A binder to this site on PqqD, a pyrroloquinoline quinone biosynthesis protein from Actinomycetes, has to deal with two kinds of chemistry at once. The helices and strands present hydrophobic side chains right beside acidic ones, and covering the first kind risks stripping water from the second.

Target sequence: MNTGHRVPRRVLGVRVRRVSGDLVIGIDTDALELTDVARLIYESADGRNRVADIVDIVAAAYDADPAEVSVDVREFLDDLAGRGVVEWAVEEPFR

Starting antibody Fv: VH: QVQLVQSGAEVKKPGASVKVSCKASGYTFSLSEINWMRQAPGQGLEWMGWILVHDGKTTYADKFQGRVTFTLDTSISTAYMELSRLRSDDTAVYYCARARLIGVNAGGDLDIWGQGTLVTVSS VL: DVVMTQSPLSLPVTLGQPASISCRSSQSLLSSGGKTRLHWYLQKPGQSPQLLIYLVSNRASGVPDRFSGSGSGTDFTLKISRVEAEDVGVYYCMQILEEPYTFGQGTKLEIK

Every structure and outcome here is a computer model's view of the interface, and none is a laboratory measurement. Binder residues are marked VH or VL and numbered sequentially along each chain, not by an antibody scheme; unmarked residues are the target's. Each mutant is built on and compared with the reference, meaning the best design up to that point.

The first mutant is VH S30K, in CDR-H1, where the serine only grazes target Tyr62 and Ala64. The predicted call is that it enhances binding. The lysine forms a salt bridge with Asp63, hydrogen-bonds to that residue's backbone and rests against Ala64, so its length and charge probably reach an acidic loop that serine cannot. This mutant becomes the reference.

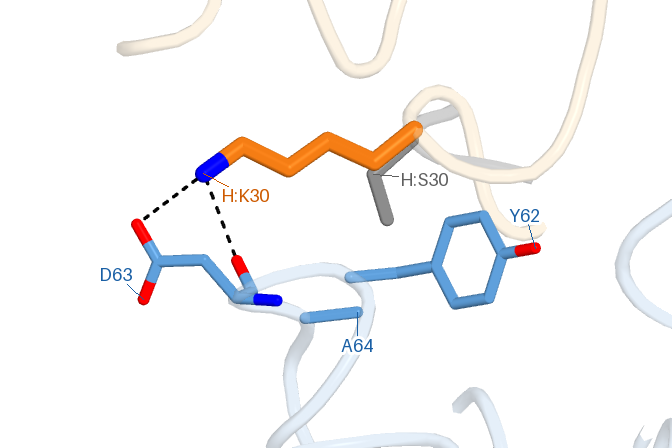
VH S30K beside target Tyr62, Asp63 and Ala64, with the old side chain gray, the new one orange and target residues blue. These views use one predicted model apiece and draw its polar contacts as dashes; only those that persist from model to model count as bonds in the text.

VL G33I replaces a CDR-L1 glycine in faint contact with target Val24, Ala31 and Glu33. Predicted binding is flat against the reference. Isoleucine packs against Val24 and Glu33 and CDR-H3 gains contacts, but VL Ser31 loses its hydrogen bond to Glu33. These effects may cancel, and the glycine stays.

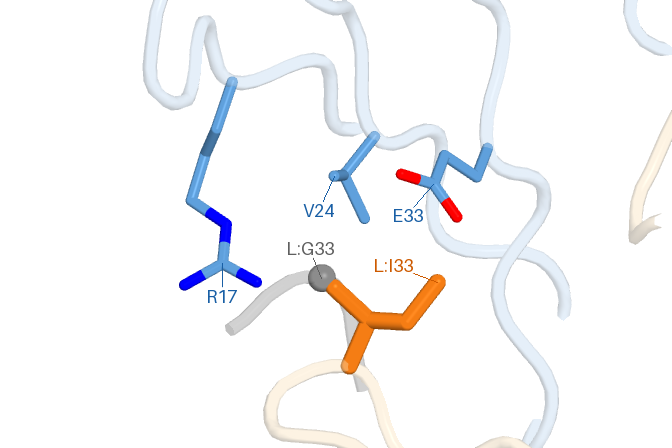
VL G33I with target Arg17, Val24 and Glu33.

VH R100K and VH I102K come together in CDR-H3. The arginine pairs with target Asp72, while the isoleucine lies against Val37, Ile41, Asp72 and Phe76. What this mutant does to predicted binding is reduce it severely, and it is dropped. The model cannot place the binder reliably, so no new contacts can be read. A charge forced into a largely hydrophobic patch is a plausible cause, though neither replacement is tested alone.

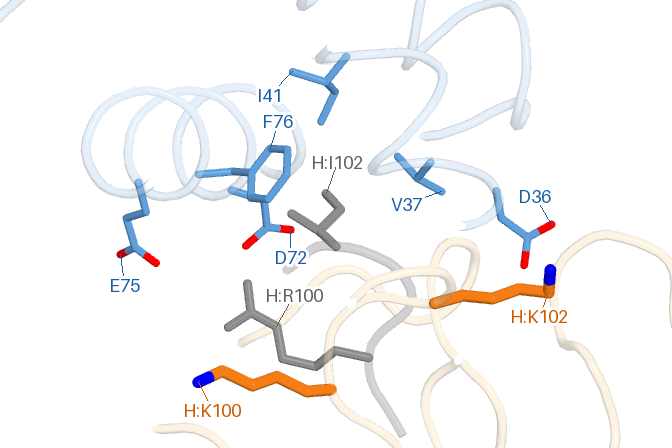
VH R100K and VH I102K laid onto the reference pose, near target Val37, Ile41, Asp72 and Phe76.

VL G33S returns to the glycine that skims target Val24, Ala31 and Glu33. The computed verdict is neutral for binding. Serine touches Val19 and hydrogen-bonds to Glu33, while VL Ser31 again gives up its own bond to that glutamate. This looks like an exchange of one hydrogen bond for another, and the reference stands.

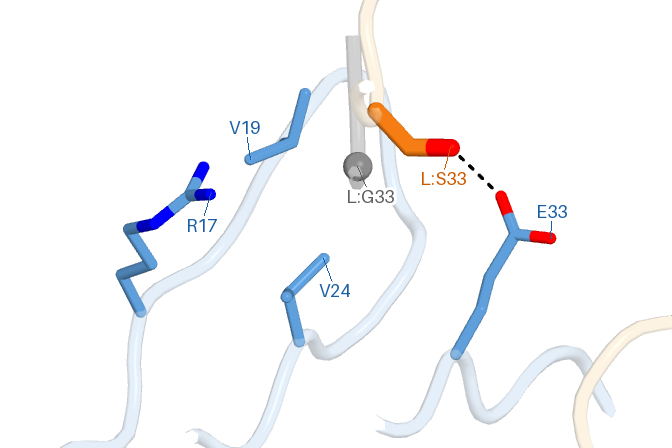
VL G33S with target Arg17, Val19, Val24 and Glu33.

VH N105R changes a CDR-H3 asparagine that hydrogen-bonds to the backbone of target Glu33 through both its main chain and its side chain. The prediction is reduced binding. Arginine keeps neither bond and merely brushes Glu33, despite their opposite charges. A short amide seems to suit the backbone of this strand better than a long cation does, so the asparagine is kept.

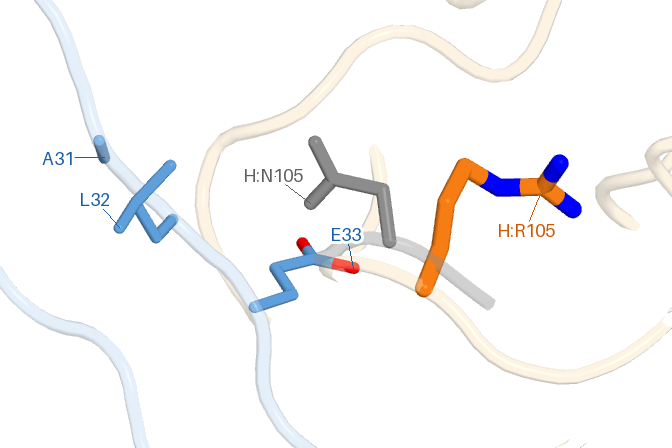
VH N105R with target Ala31, Leu32 and Glu33.

VL S32E and VL K35N alter CDR-L1. The serine makes marginal contact with target Arg17 and Val19; the lysine forms a salt bridge with Asp30 and both touches Ala31 and bonds to its backbone. Predicted binding is up on the reference. The glutamate lies against Val19, and the asparagine keeps the Ala31 backbone bond without the salt bridge. VH Val104 also trades Arg83 for Phe76. The Asp30 pairing appears dispensable, but the contacts do not show which replacement helps. Both are carried forward.

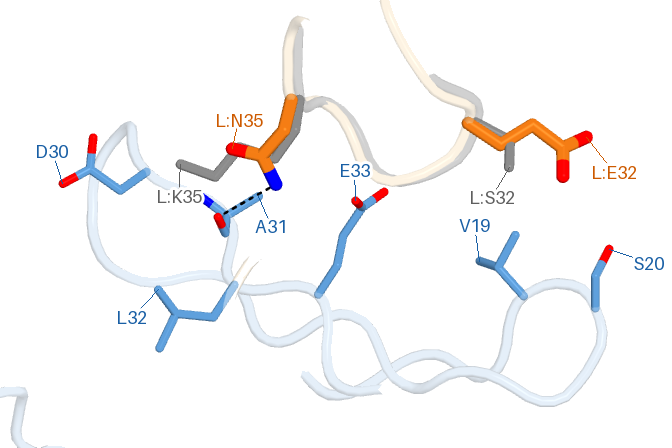
VL S32E and VL K35N with target Val19, Ser20, Asp30 and Ala31.

VL R37H replaces the CDR-L1 arginine that forms a salt bridge with target Glu33. Its modelled effect is to reduce binding relative to the reference. Histidine hardly reaches the glutamate, and VL Gly33 loses a backbone hydrogen bond to it too. A shorter, mostly neutral side chain probably cannot stand in for the ion pair.

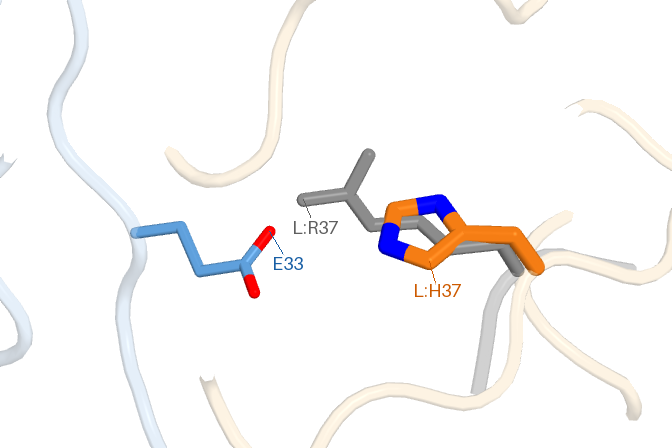
VL R37H with target Glu33.

VL R37Y puts a tyrosine in place of that same partner of target Glu33. The predicted verdict is destabilizing for binding. Tyrosine does reach the glutamate, packing against it and forming a hydrogen bond. Together with the histidine mutant, this suggests that contact alone is not enough and the positive charge matters. The arginine remains.

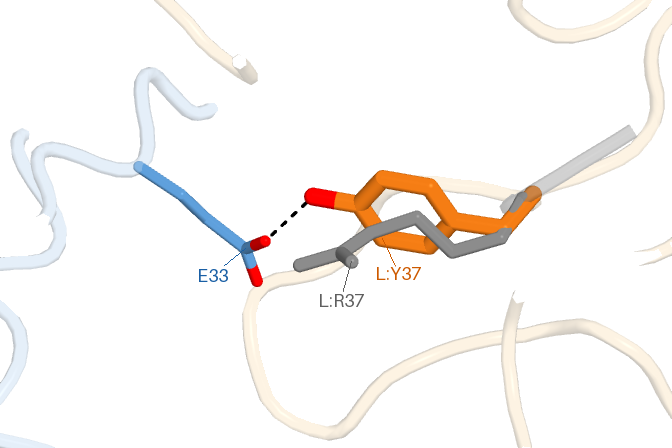
VL R37Y with target Glu33.

VH G103S is paired with VL S31T. The CDR-H3 glycine sits at the fringe of target Glu33, Ala38 and Phe76, and the CDR-L1 serine hydrogen-bonds to Glu33. The predicted call is essentially no change in binding. The new VH serine is as loosely engaged as the glycine, while the threonine preserves the hydrogen bond and adds some packing on Glu33. Both seem to do much the same job as before, and neither is kept.

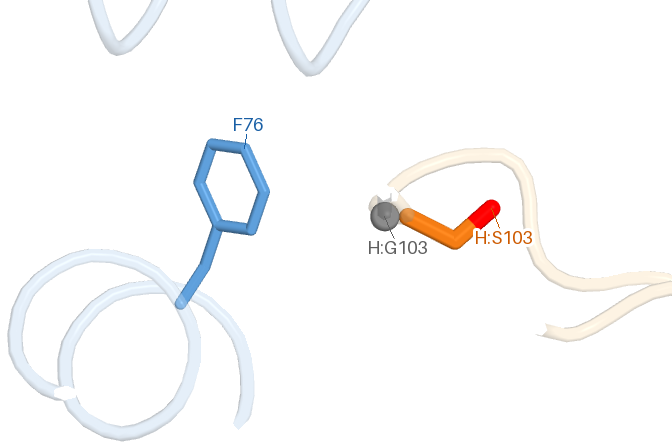
VH G103S with target Phe76.

VH D109L changes a CDR-H3 aspartate that has no lasting contact with the target. Computed binding goes up against the reference. Leucine has no lasting contact either; elsewhere, VH Val104 shifts from Phe76 back to Arg83, and VL Gly33 loses its backbone bond to Glu33. These contacts do not explain the gain. Removing a negative charge near an acidic target, or altering the shape of the loop, might contribute. This mutant is the new reference.

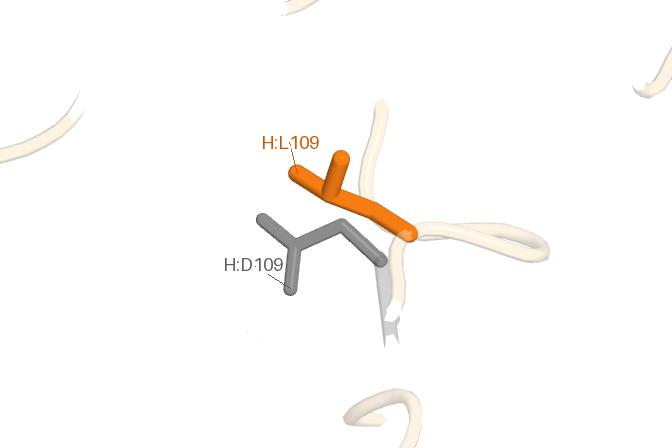
VH D109L, with no target residue near enough to draw.

VH K30R comes with VH L52K. The lysine in CDR-H1 engages target Asp63 and Ala64, while the CDR-H2 leucine makes no consistent contact. What the pair does to predicted binding is improve it. Arginine retains the Asp63 backbone bond and Ala64 packing but not the salt bridge, and VH Lys52 finds no regular partner. VH Leu31, VH Val104 and VH Asn105 gain contacts with Asp72, Phe76 and Ala31 respectively, while VH Arg100 loses its salt bridge to Asp72. Added positive charge or a small resettling could be responsible, and both replacements join the reference.

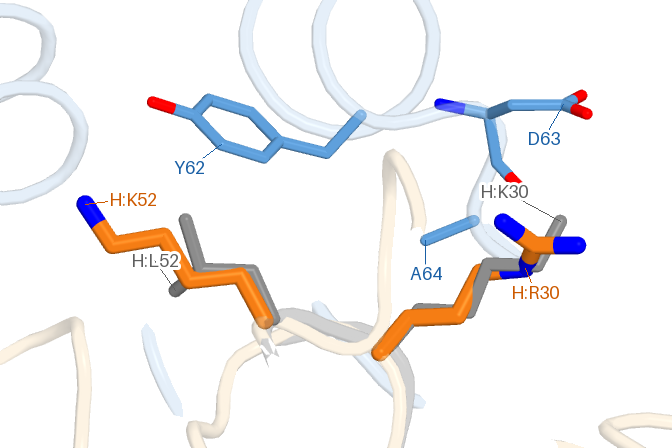
VH K30R and VH L52K with target Tyr62, Asp63 and Ala64.

VL G33E replaces the glycine whose backbone now hydrogen-bonds to target Arg17. The model's verdict is that it destabilizes binding. The new glutamate packs against target Val19, Val24 and Glu33, but its charge sits close to target Asp22 and Glu33, and VL Ser31 loses its hydrogen bond once more. Since uncharged isoleucine and serine are tolerated here in an earlier reference, repulsion is the likely cause. The glycine is retained.

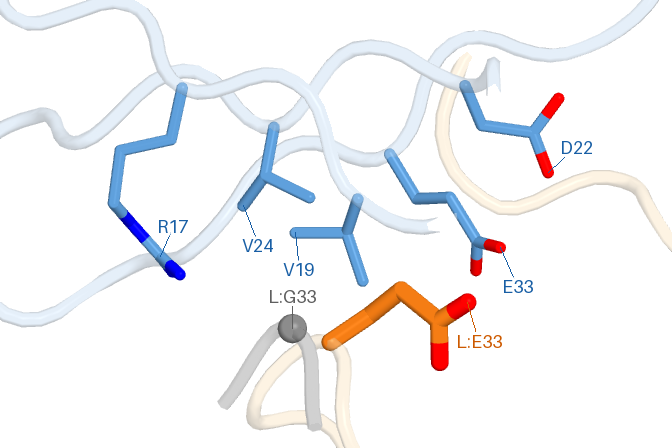
VL G33E with target Arg17, Val19, Asp22, Val24 and Glu33.

VH T28N is combined with VL E32L. The CDR-H1 threonine touches target Glu68 and hydrogen-bonds to Asp72, and the VL glutamate rests on Val19. The predicted call is weaker binding. Asparagine bonds to the Glu68 backbone instead of Asp72, VH Leu31 also loses Asp72, and the new VL leucine still meets Val19. A looser hold on Asp72 may be the cost, though the VL replacement could share the blame. Neither is adopted.

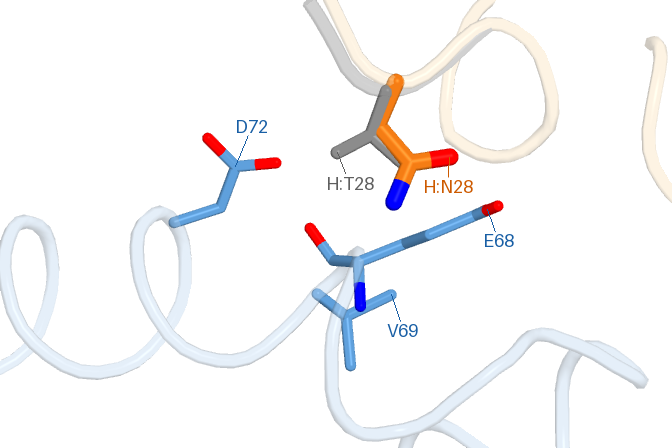
VH T28N with target Glu68, Val69 and Asp72.

VH L31F accompanies VL R37Y. The CDR-H1 leucine nestles among target Val37, Tyr62, Val69 and Asp72, and the arginine pairs with Glu33. Expected binding is down against the reference, which stays as it is. Phenylalanine keeps the hydrophobic contacts but not Asp72, and tyrosine offers Glu33 a hydrogen bond in place of the salt bridge. VL R37Y is already unfavorable alone, so this says little about the phenylalanine.

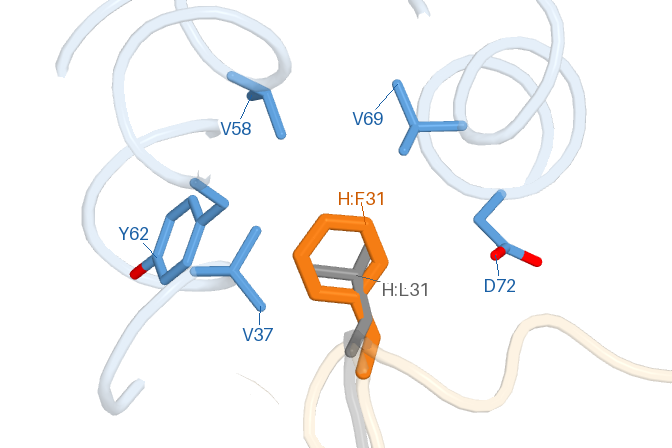
VH L31F with target Val37, Val58, Tyr62, Val69 and Asp72.

VH V104L enlarges a CDR-H3 valine seated against target Leu32, Leu34, Phe76 and Arg83. Its predicted effect is to reduce binding. Leucine keeps those neighbors and adds Leu80, and VH Arg100 regains its salt bridge, but VH Asn105 loses its bond to the Ala31 backbone. The extra bulk may nudge the loop away from the strand, so valine stays.

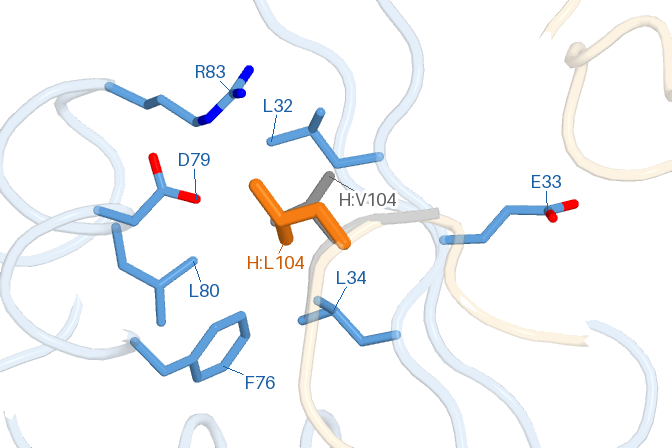
VH V104L with target Leu32, Leu34, Phe76, Leu80 and Arg83.

VH T28Y is joined by VH L101Q. The threonine contacts target Glu68 and bonds to Asp72, while the CDR-H3 leucine lightly brushes Thr35, Val37 and Ala38. The computed verdict is strongly destabilizing for binding. Tyrosine spreads over Ala64, Glu68 and Val69 without the Asp72 bond, and glutamine hydrogen-bonds to Asp36. VH Leu31 and VH Ile102 both lose Asp72, which suggests a disturbed fit along that helix, though the two replacements cannot be separated. The mutant is set aside.

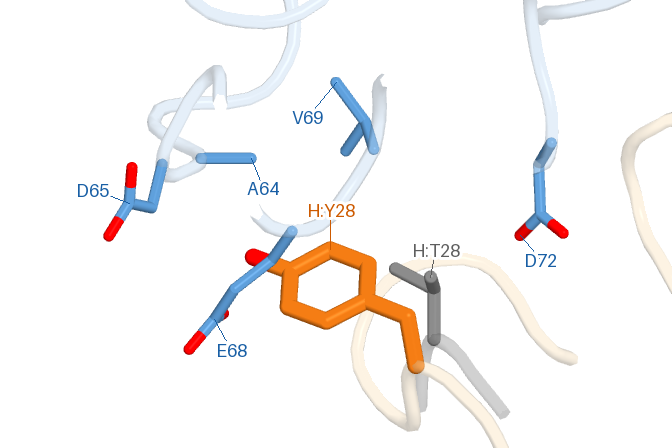
VH T28Y with target Ala64, Glu68, Val69 and Asp72.

The best design overall carries VH S30R, VH L52K, VH D109L, VL S32E and VL K35N. Its predicted binding is far better than that of the start, and its interface is modelled with confidence.

Final design: VH: QVQLVQSGAEVKKPGASVKVSCKASGYTFRLSEINWMRQAPGQGLEWMGWIKVHDGKTTYADKFQGRVTFTLDTSISTAYMELSRLRSDDTAVYYCARARLIGVNAGGLLDIWGQGTLVTVSS VL: DVVMTQSPLSLPVTLGQPASISCRSSQSLLSEGGNTRLHWYLQKPGQSPQLLIYLVSNRASGVPDRFSGSGSGTDFTLKISRVEAEDVGVYYCMQILEEPYTFGQGTKLEIK

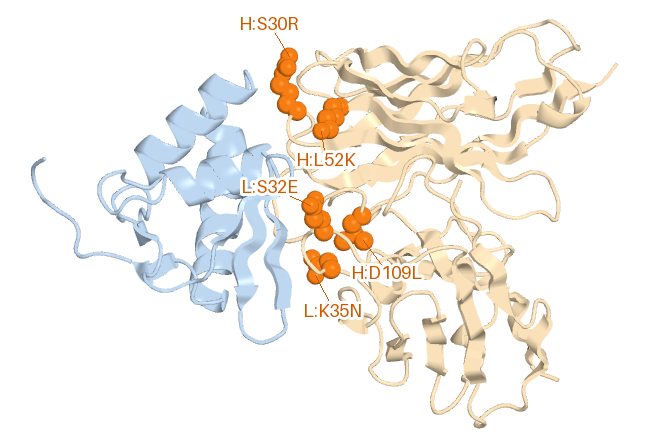
The whole final complex, with the target pale blue, the binder pale orange and side chains that differ from the start as orange spheres.

The predictions favor a hydrophobic center of moderate size: VH Ile102 against target Val37, Ile41 and Phe76, VH Val104 against Leu32, Leu34 and Phe76, and VH Leu31 beside VH His54 on Tyr62. Around it they favor short polar side chains, with VH Thr28 bonding to Asp72 and VH Asn105 and VL Asn35 bonding to the strand backbone. Target Glu33 is best served by the charge of VL Arg37 with a hydroxyl at VL position 31, and the Asp63 loop by a long basic residue at VH position 30. Leucine is preferred to aspartate at VH position 109 for reasons that are unclear, while VH Lys52 and VL Glu32 are supported only as members of pairs.

The same predictions argue against an acid at VL position 33, a neutral substitute for VL Arg37, and extra length at VH positions 104 and 105. The largest predicted losses come from paired replacements that put lysines at VH positions 100 and 102, or a bulky ring at VH position 28 with a polar residue at VH position 101. On this target, added contacts tend not to pay when they displace an existing hydrogen bond.